Scientist: The target is the lichenan-specific phosphotransferase enzyme IIB component from Bacillota: MKNIMLMCNAGMSTSVLVRKMERVVEERNLELTIWAISETDFEKNWRKADAILLGPQVNYMKDKVIETVGDNVSVAVIDIVDYGRMNGEKVLDLAISLL

The starting nanobody, numbered sequentially along its chain, is: QVQLVESGGGLVQAGGSLRLSCAASGRTFRTIWMGWFRQAPGKEREIVGAIFDENGRPYYADSVRGRVTISRDYAQNTVYLQMNSLKPEDTAVYYCAAAFLVKLGGTDDFGPKLYWGQGTQVTVSS

Colleague: All structures and binding outcomes here are computed predictions, untested by experiment.

Scientist: Does the R30Y/W33F/K103P variant retain less affinity for the target than the starting design?

Colleague: No, it is predicted to hold more, so these edits carry forward. Binder Tyr30 rests against target Met12, which arginine only grazed, and an aromatic ring plausibly suits that nonpolar side chain. Binder Phe33 still meets target Ile80 but gives up tryptophan's hydrogen bond to its backbone and the contact with target Gly84. Position 103 stays unengaged, while binder Leu101 gains target Val16. No single edit can take the credit.

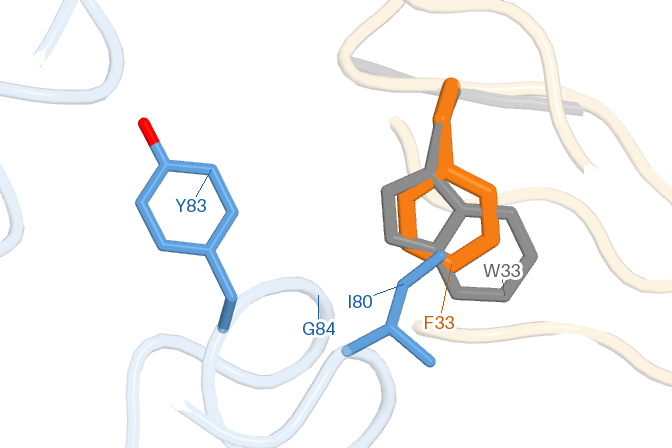
W33F is shown beside target Ile80, Tyr83 and Gly84, with the old side chain gray, the new one orange and target residues blue. Here and below, any dashes link polar atoms that lie close in one sampled model; the text goes by what most predictions agree on, which may be fewer bonds.

Scientist: Does the F110Y/K113I variant hold on to the target more tightly?

Colleague: Seemingly not; its predicted grip stays similar to that of the best design so far, and neither edit is kept. Binder Tyr110 reaches target Met12, where phenylalanine had no lasting contact, and Ile113 loses lysine's faint touch on target Gly84.

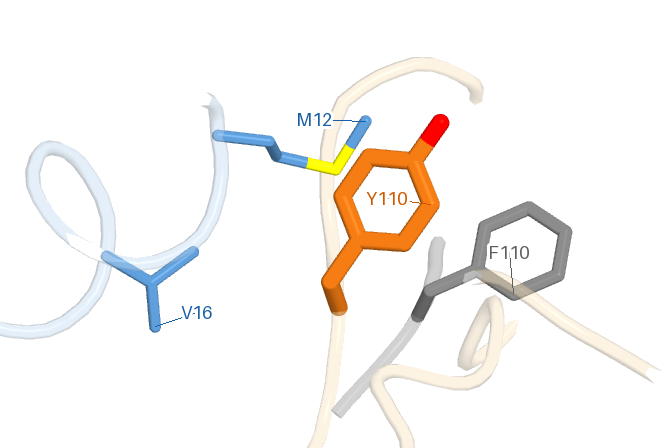
F110Y is shown with target Met12 and Val16.

Scientist: Would the F29M/F52W/E54D variant be a stronger or a weaker candidate for binding?

Colleague: Far weaker, the prediction says. Binder Glu54 hydrogen-bonds to the backbone and side chain of target Ser13, and aspartate, a carbon shorter, apparently cannot reach. Binder Met29 loses target Met12, Trp52 loses target Tyr83, and Asn55 loses its hydrogen bond to the backbone of target Gln57. Any of these losses could contribute.

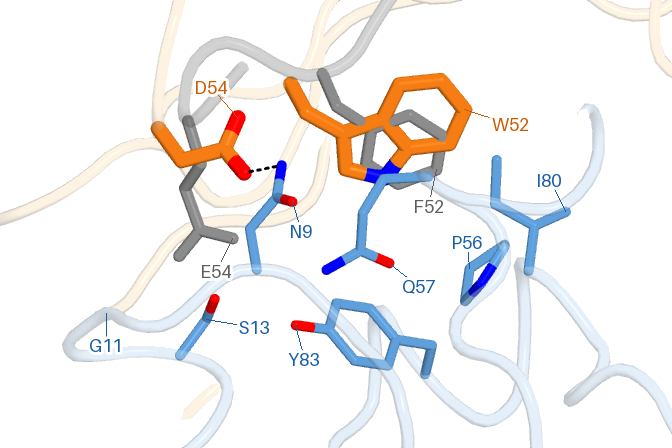
F52W and E54D appear with target residues including Ser13, Pro56, Gln57 and Tyr83.

Scientist: How should Y30S/P58A be ranked against the best design so far?

Colleague: Below it in predicted binding. The binder's small Ser30 loses the contact tyrosine made with target Met12. Position 58 has no stable contact either way, so the missing ring is the likelier cause, though removing a proline could also loosen the loop.

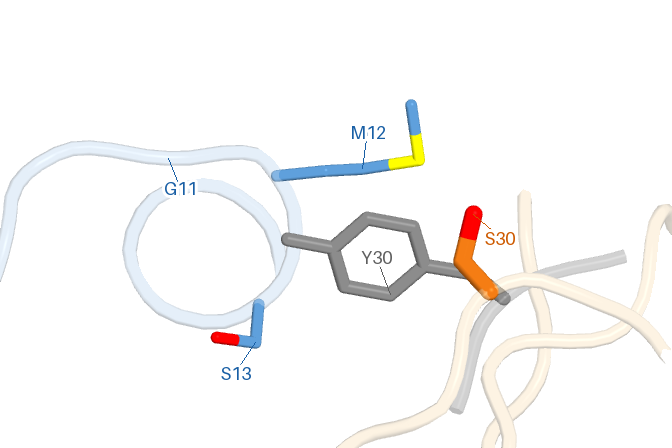
Y30S is shown near target Gly11, Met12 and Ser13.

Scientist: If we swap in V102Y/G111E, does the binder hold onto the target any differently?

Colleague: Yes, it is predicted to hold on better, and both edits are kept. Neither position engages the target steadily, before or after. However, binder Leu101 now meets target Ser13, and binder Phe110 meets target Val16, so the edits may act indirectly by reshaping CDR3.

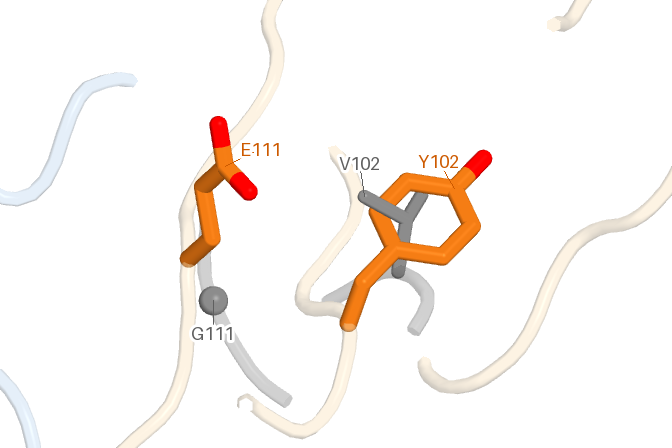
V102Y and G111E are shown with no target residue close enough to draw.

Scientist: Would N55F/P112L be predicted to bind less well than the best design so far?

Colleague: Yes, far weaker binding is predicted. Beforehand, binder Asn55 hydrogen-bonds to the backbone of target Gln57, and binder Pro112 nestles against target Lys20, Arg85 and Met86. The variant cannot be placed reliably on the target, so its contacts are unknown. Phenylalanine's side chain cannot make that bond, and leucine lacks proline's rigidity; either might matter.

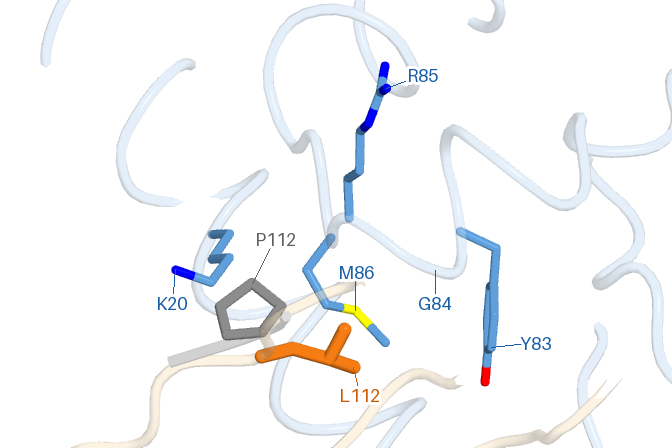
P112L appears with target residues including Lys20, Arg85 and Met86.

Scientist: Does F29G/F100Y retain less affinity than the best design so far?

Colleague: No, its modelled affinity is higher, and both edits carry forward. By now binder Phe29 has no persistent target contact, and neither does its replacement or either residue at position 100. Binder Tyr59 gains target Pro56, but the contacts don't explain how the edits help.

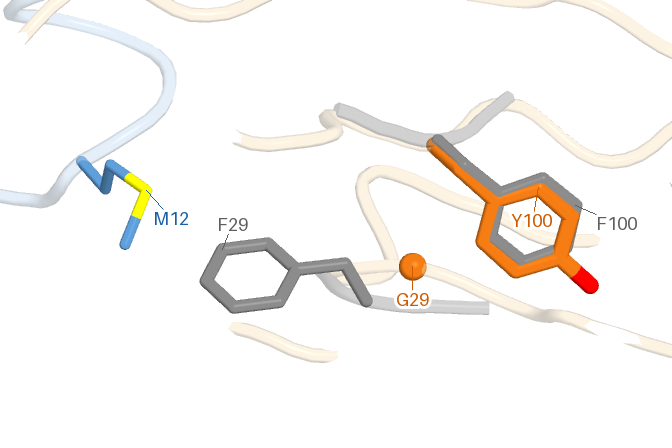
F29G and F100Y are shown with target Met12.

Scientist: Does R57M/F110R hold on more tightly?

Colleague: Seemingly not; its computed grip is similar, so the best design so far stands. Binder Met57 lies against target Tyr60 as arginine did, and binder Arg110 covers target Met12 and Val16 as phenylalanine did. Arginine's hydrocarbon stretch probably supplies the packing in both places.

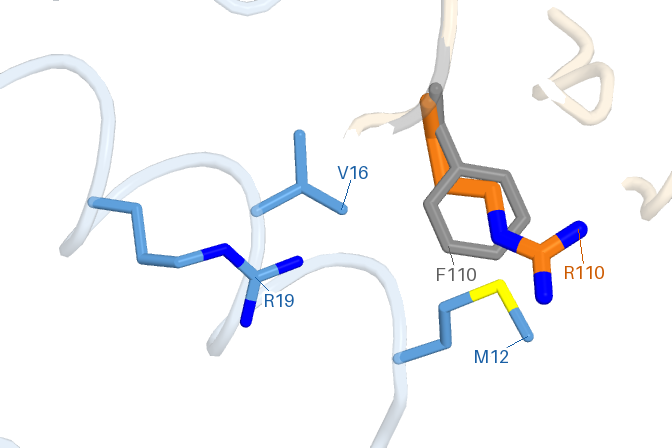
F110R is shown beside target Met12, Val16 and Arg19.

Scientist: Would Y30W/F52L be a stronger or a weaker candidate?

Colleague: Weaker, it seems from the prediction. Binder Trp30 keeps target Met12, while Leu52 keeps target Pro56 and Gln57 but trades Ile80 for Tyr83. Binder Ile32 shifts from target Ser13 to Met86, and binder Glu54 loses hydrogen bonds to the target's Met12 backbone and Ser13 side chain. Leucine may fill the ring's space poorly and unsettle its neighbors, though tryptophan could share the blame.

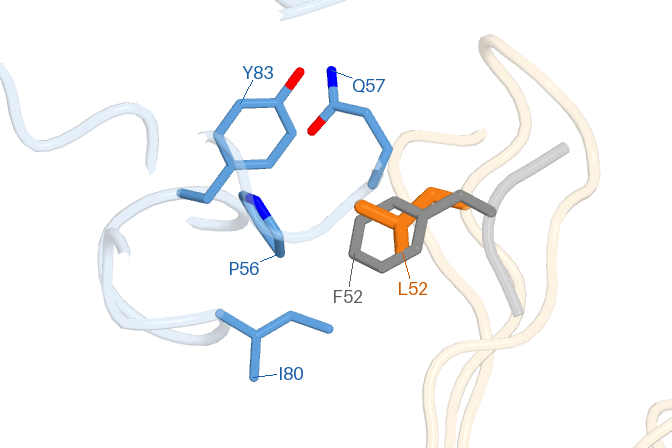
F52L is shown among target Pro56, Gln57, Ile80 and Tyr83.

Scientist: How should Y59I/P112R be ranked against the best design so far?

Colleague: Far below it in predicted binding. Binder Arg112 keeps proline's partners and adds a hydrogen bond to the backbone of target Arg85, but brings positive charge close to target Lys20. Binder Ile59 loses target Asn59, and binder Phe33 loses a contact it had acquired with target Gly84. Repulsion and lost packing plausibly outweigh even a new salt bridge between binder Asp108 and target Arg19.

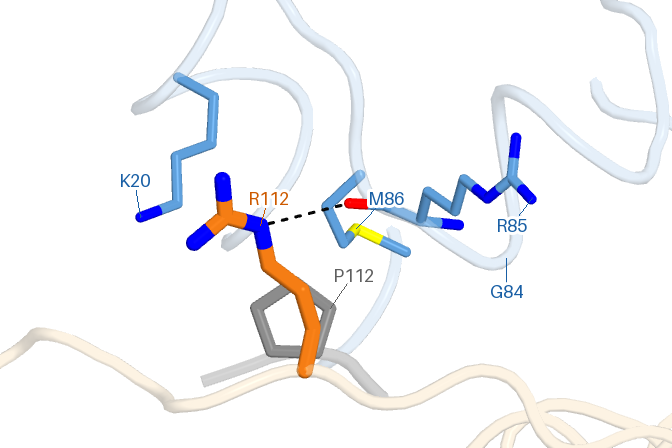
P112R is shown with target Lys20, Gly84, Arg85 and Met86.

Scientist: If we swap in F52E/A99T, does the binder hold on any differently?

Colleague: Yes, it is predicted to lose much of its hold. Binder Glu52 hydrogen-bonds to target Tyr83 but abandons target Pro56 and Ile80, nonpolar partners that probably suit a ring better than a charge. Binder Asn55 loses target Asn9 and its bond to Gln57, and binder Ile32 again moves from target Ser13 to Met86. Binder Thr99 keeps alanine's contact with target Gly84, though its added bulk may also cost something.

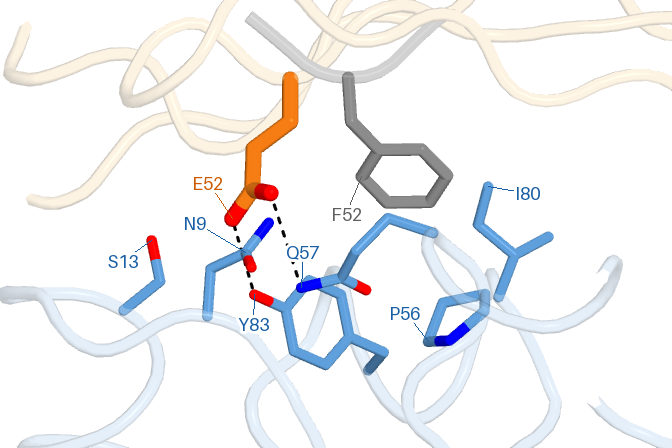
F52E appears with target residues including Pro56, Gln57, Ile80 and Tyr83.

Scientist: Would E54D/A99L be expected to bind less well?

Colleague: Yes, much weaker binding is expected. Binder Asp54 loses glutamate's hydrogen bonds to the target's Met12 and Ser13 backbone and Ser13 side chain, again suggesting that reach matters. Binder Leu99 adds target Tyr83, yet binder Ile32 loses target Gly84, and binder Pro112 and Leu114 lose target Arg85. The larger side chain may wedge the surfaces apart.

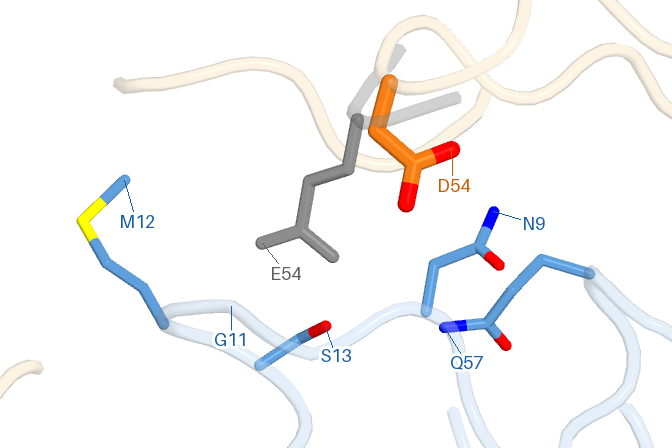
E54D appears with target residues including Asn9, Met12, Ser13 and Gln57.

Scientist: Does Y30H/D109R retain less affinity than the best design so far?

Colleague: No, it is predicted to retain about the same, and the edits are not kept. Binder His30 still offers target Met12 a ring. Binder Arg109 replaces a salt bridge to target Arg23 with a nearby like charge. That bridge may contribute little, although histidine could be masking a loss.

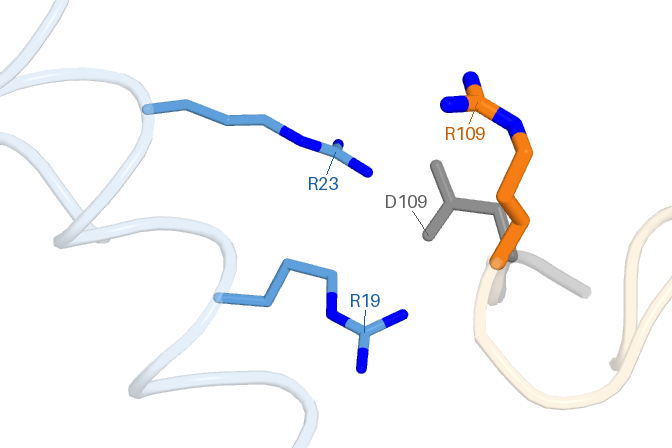
D109R is shown near target Arg19 and Arg23.

Scientist: Does I32V/A50G/F110L hold on more tightly?

Colleague: Seemingly not; its modelled grip loosens. Binder Val32 trades target Gly84 for Met86, Gly50 loses alanine's light touch on target Ile80, and binder Tyr59 slips off target Pro56. Binder Leu110 keeps target Met12 and Val16. Trimming these side chains may leave the interface less snug.

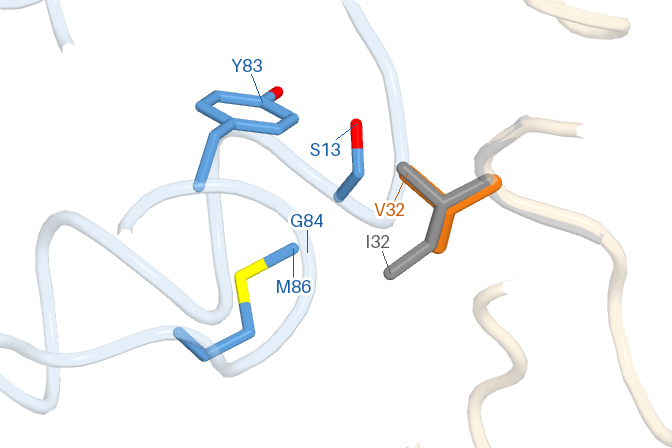
I32V is shown with target Ser13, Tyr83, Gly84 and Met86.

Scientist: Would R57I/F110M be a stronger or a weaker candidate?

Colleague: Neither; it seems equivalent in the prediction, so nothing carries forward. Binder Ile57 still leans on target Tyr60, while binder Met110 keeps target Val16 but lets go of Met12. Both positions appear tolerant of side chains with some hydrocarbon surface.

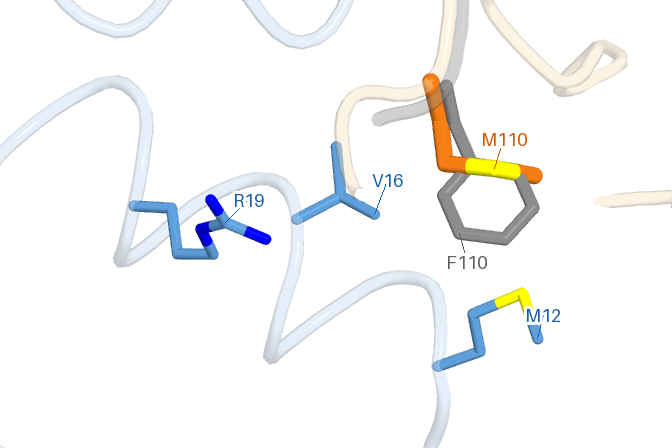
F110M is shown beside target Met12, Val16 and Arg19.

Scientist: How should F52Y/E54F be ranked against the best design so far?

Colleague: Below it in computed binding. Binder Tyr52 preserves phenylalanine's contacts, but Phe54 exchanges the hydrogen bonds to target Met12 and Ser13 for packing against target Asn9. Binder Asn55 loses its bond to target Gln57, Tyr59 loses target Pro56, and Ile32 shifts from target Ser13 to Met86. The missing hydrogen bonds are a likely cause, though neither edit is isolated.

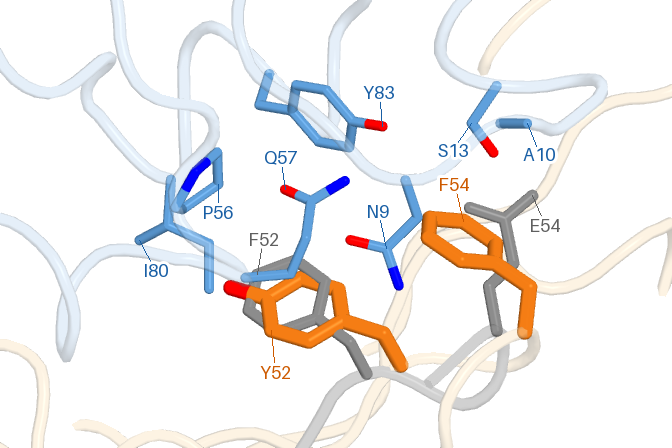
F52Y and E54F appear with target residues including Asn9, Ser13, Pro56 and Gln57.

Scientist: Which design is best overall?

Colleague: The one carrying F29G/R30Y/W33F/F100Y/V102Y/K103P/G111E. It is predicted to bind far better than the start, with a confidently modelled interface: QVQLVESGGGLVQAGGSLRLSCAASGRTGYTIFMGWFRQAPGKEREIVGAIFDENGRPYYADSVRGRVTISRDYAQNTVYLQMNSLKPEDTAVYYCAAAYLYPLGGTDDFEPKLYWGQGTQVTVSS

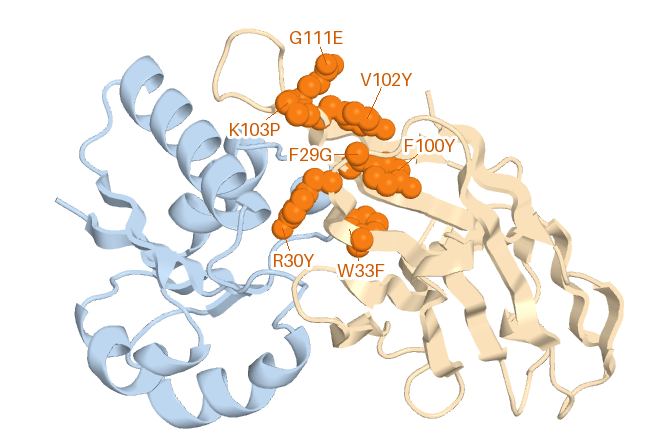
The final complex shows the target in pale blue, the binder in pale orange, and side chains that differ from the start as orange spheres.

Scientist: What does this target want from a binder?

Colleague: The predictions favor nonpolar packing around precisely placed hydrogen bonds. Binder Phe33, Phe37, Ile47 and Phe52 gather around target Ile80, while a ring at binder position 30 and Leu101 cover target Met12. Binder Glu54 reaches the target backbone at Met12 and Ser13, and binder Asn55 bonds to the backbone of target Gln57. The predictions also favor keeping the binder's Ile32, Tyr59, small Ala99 against target Gly84, and Pro112 beside target Lys20, Arg85 and Met86. Binder positions 57 and 110 are more permissive, and loop residues outside the interface can help.

Because the edits come in groups, individual preferences remain inferences. With that caution, the predictions favor avoiding serine at binder position 30, a charge or a marked size change at 52, a shorter or nonpolar side chain at 54, extra bulk at 99, and positive charge at 112.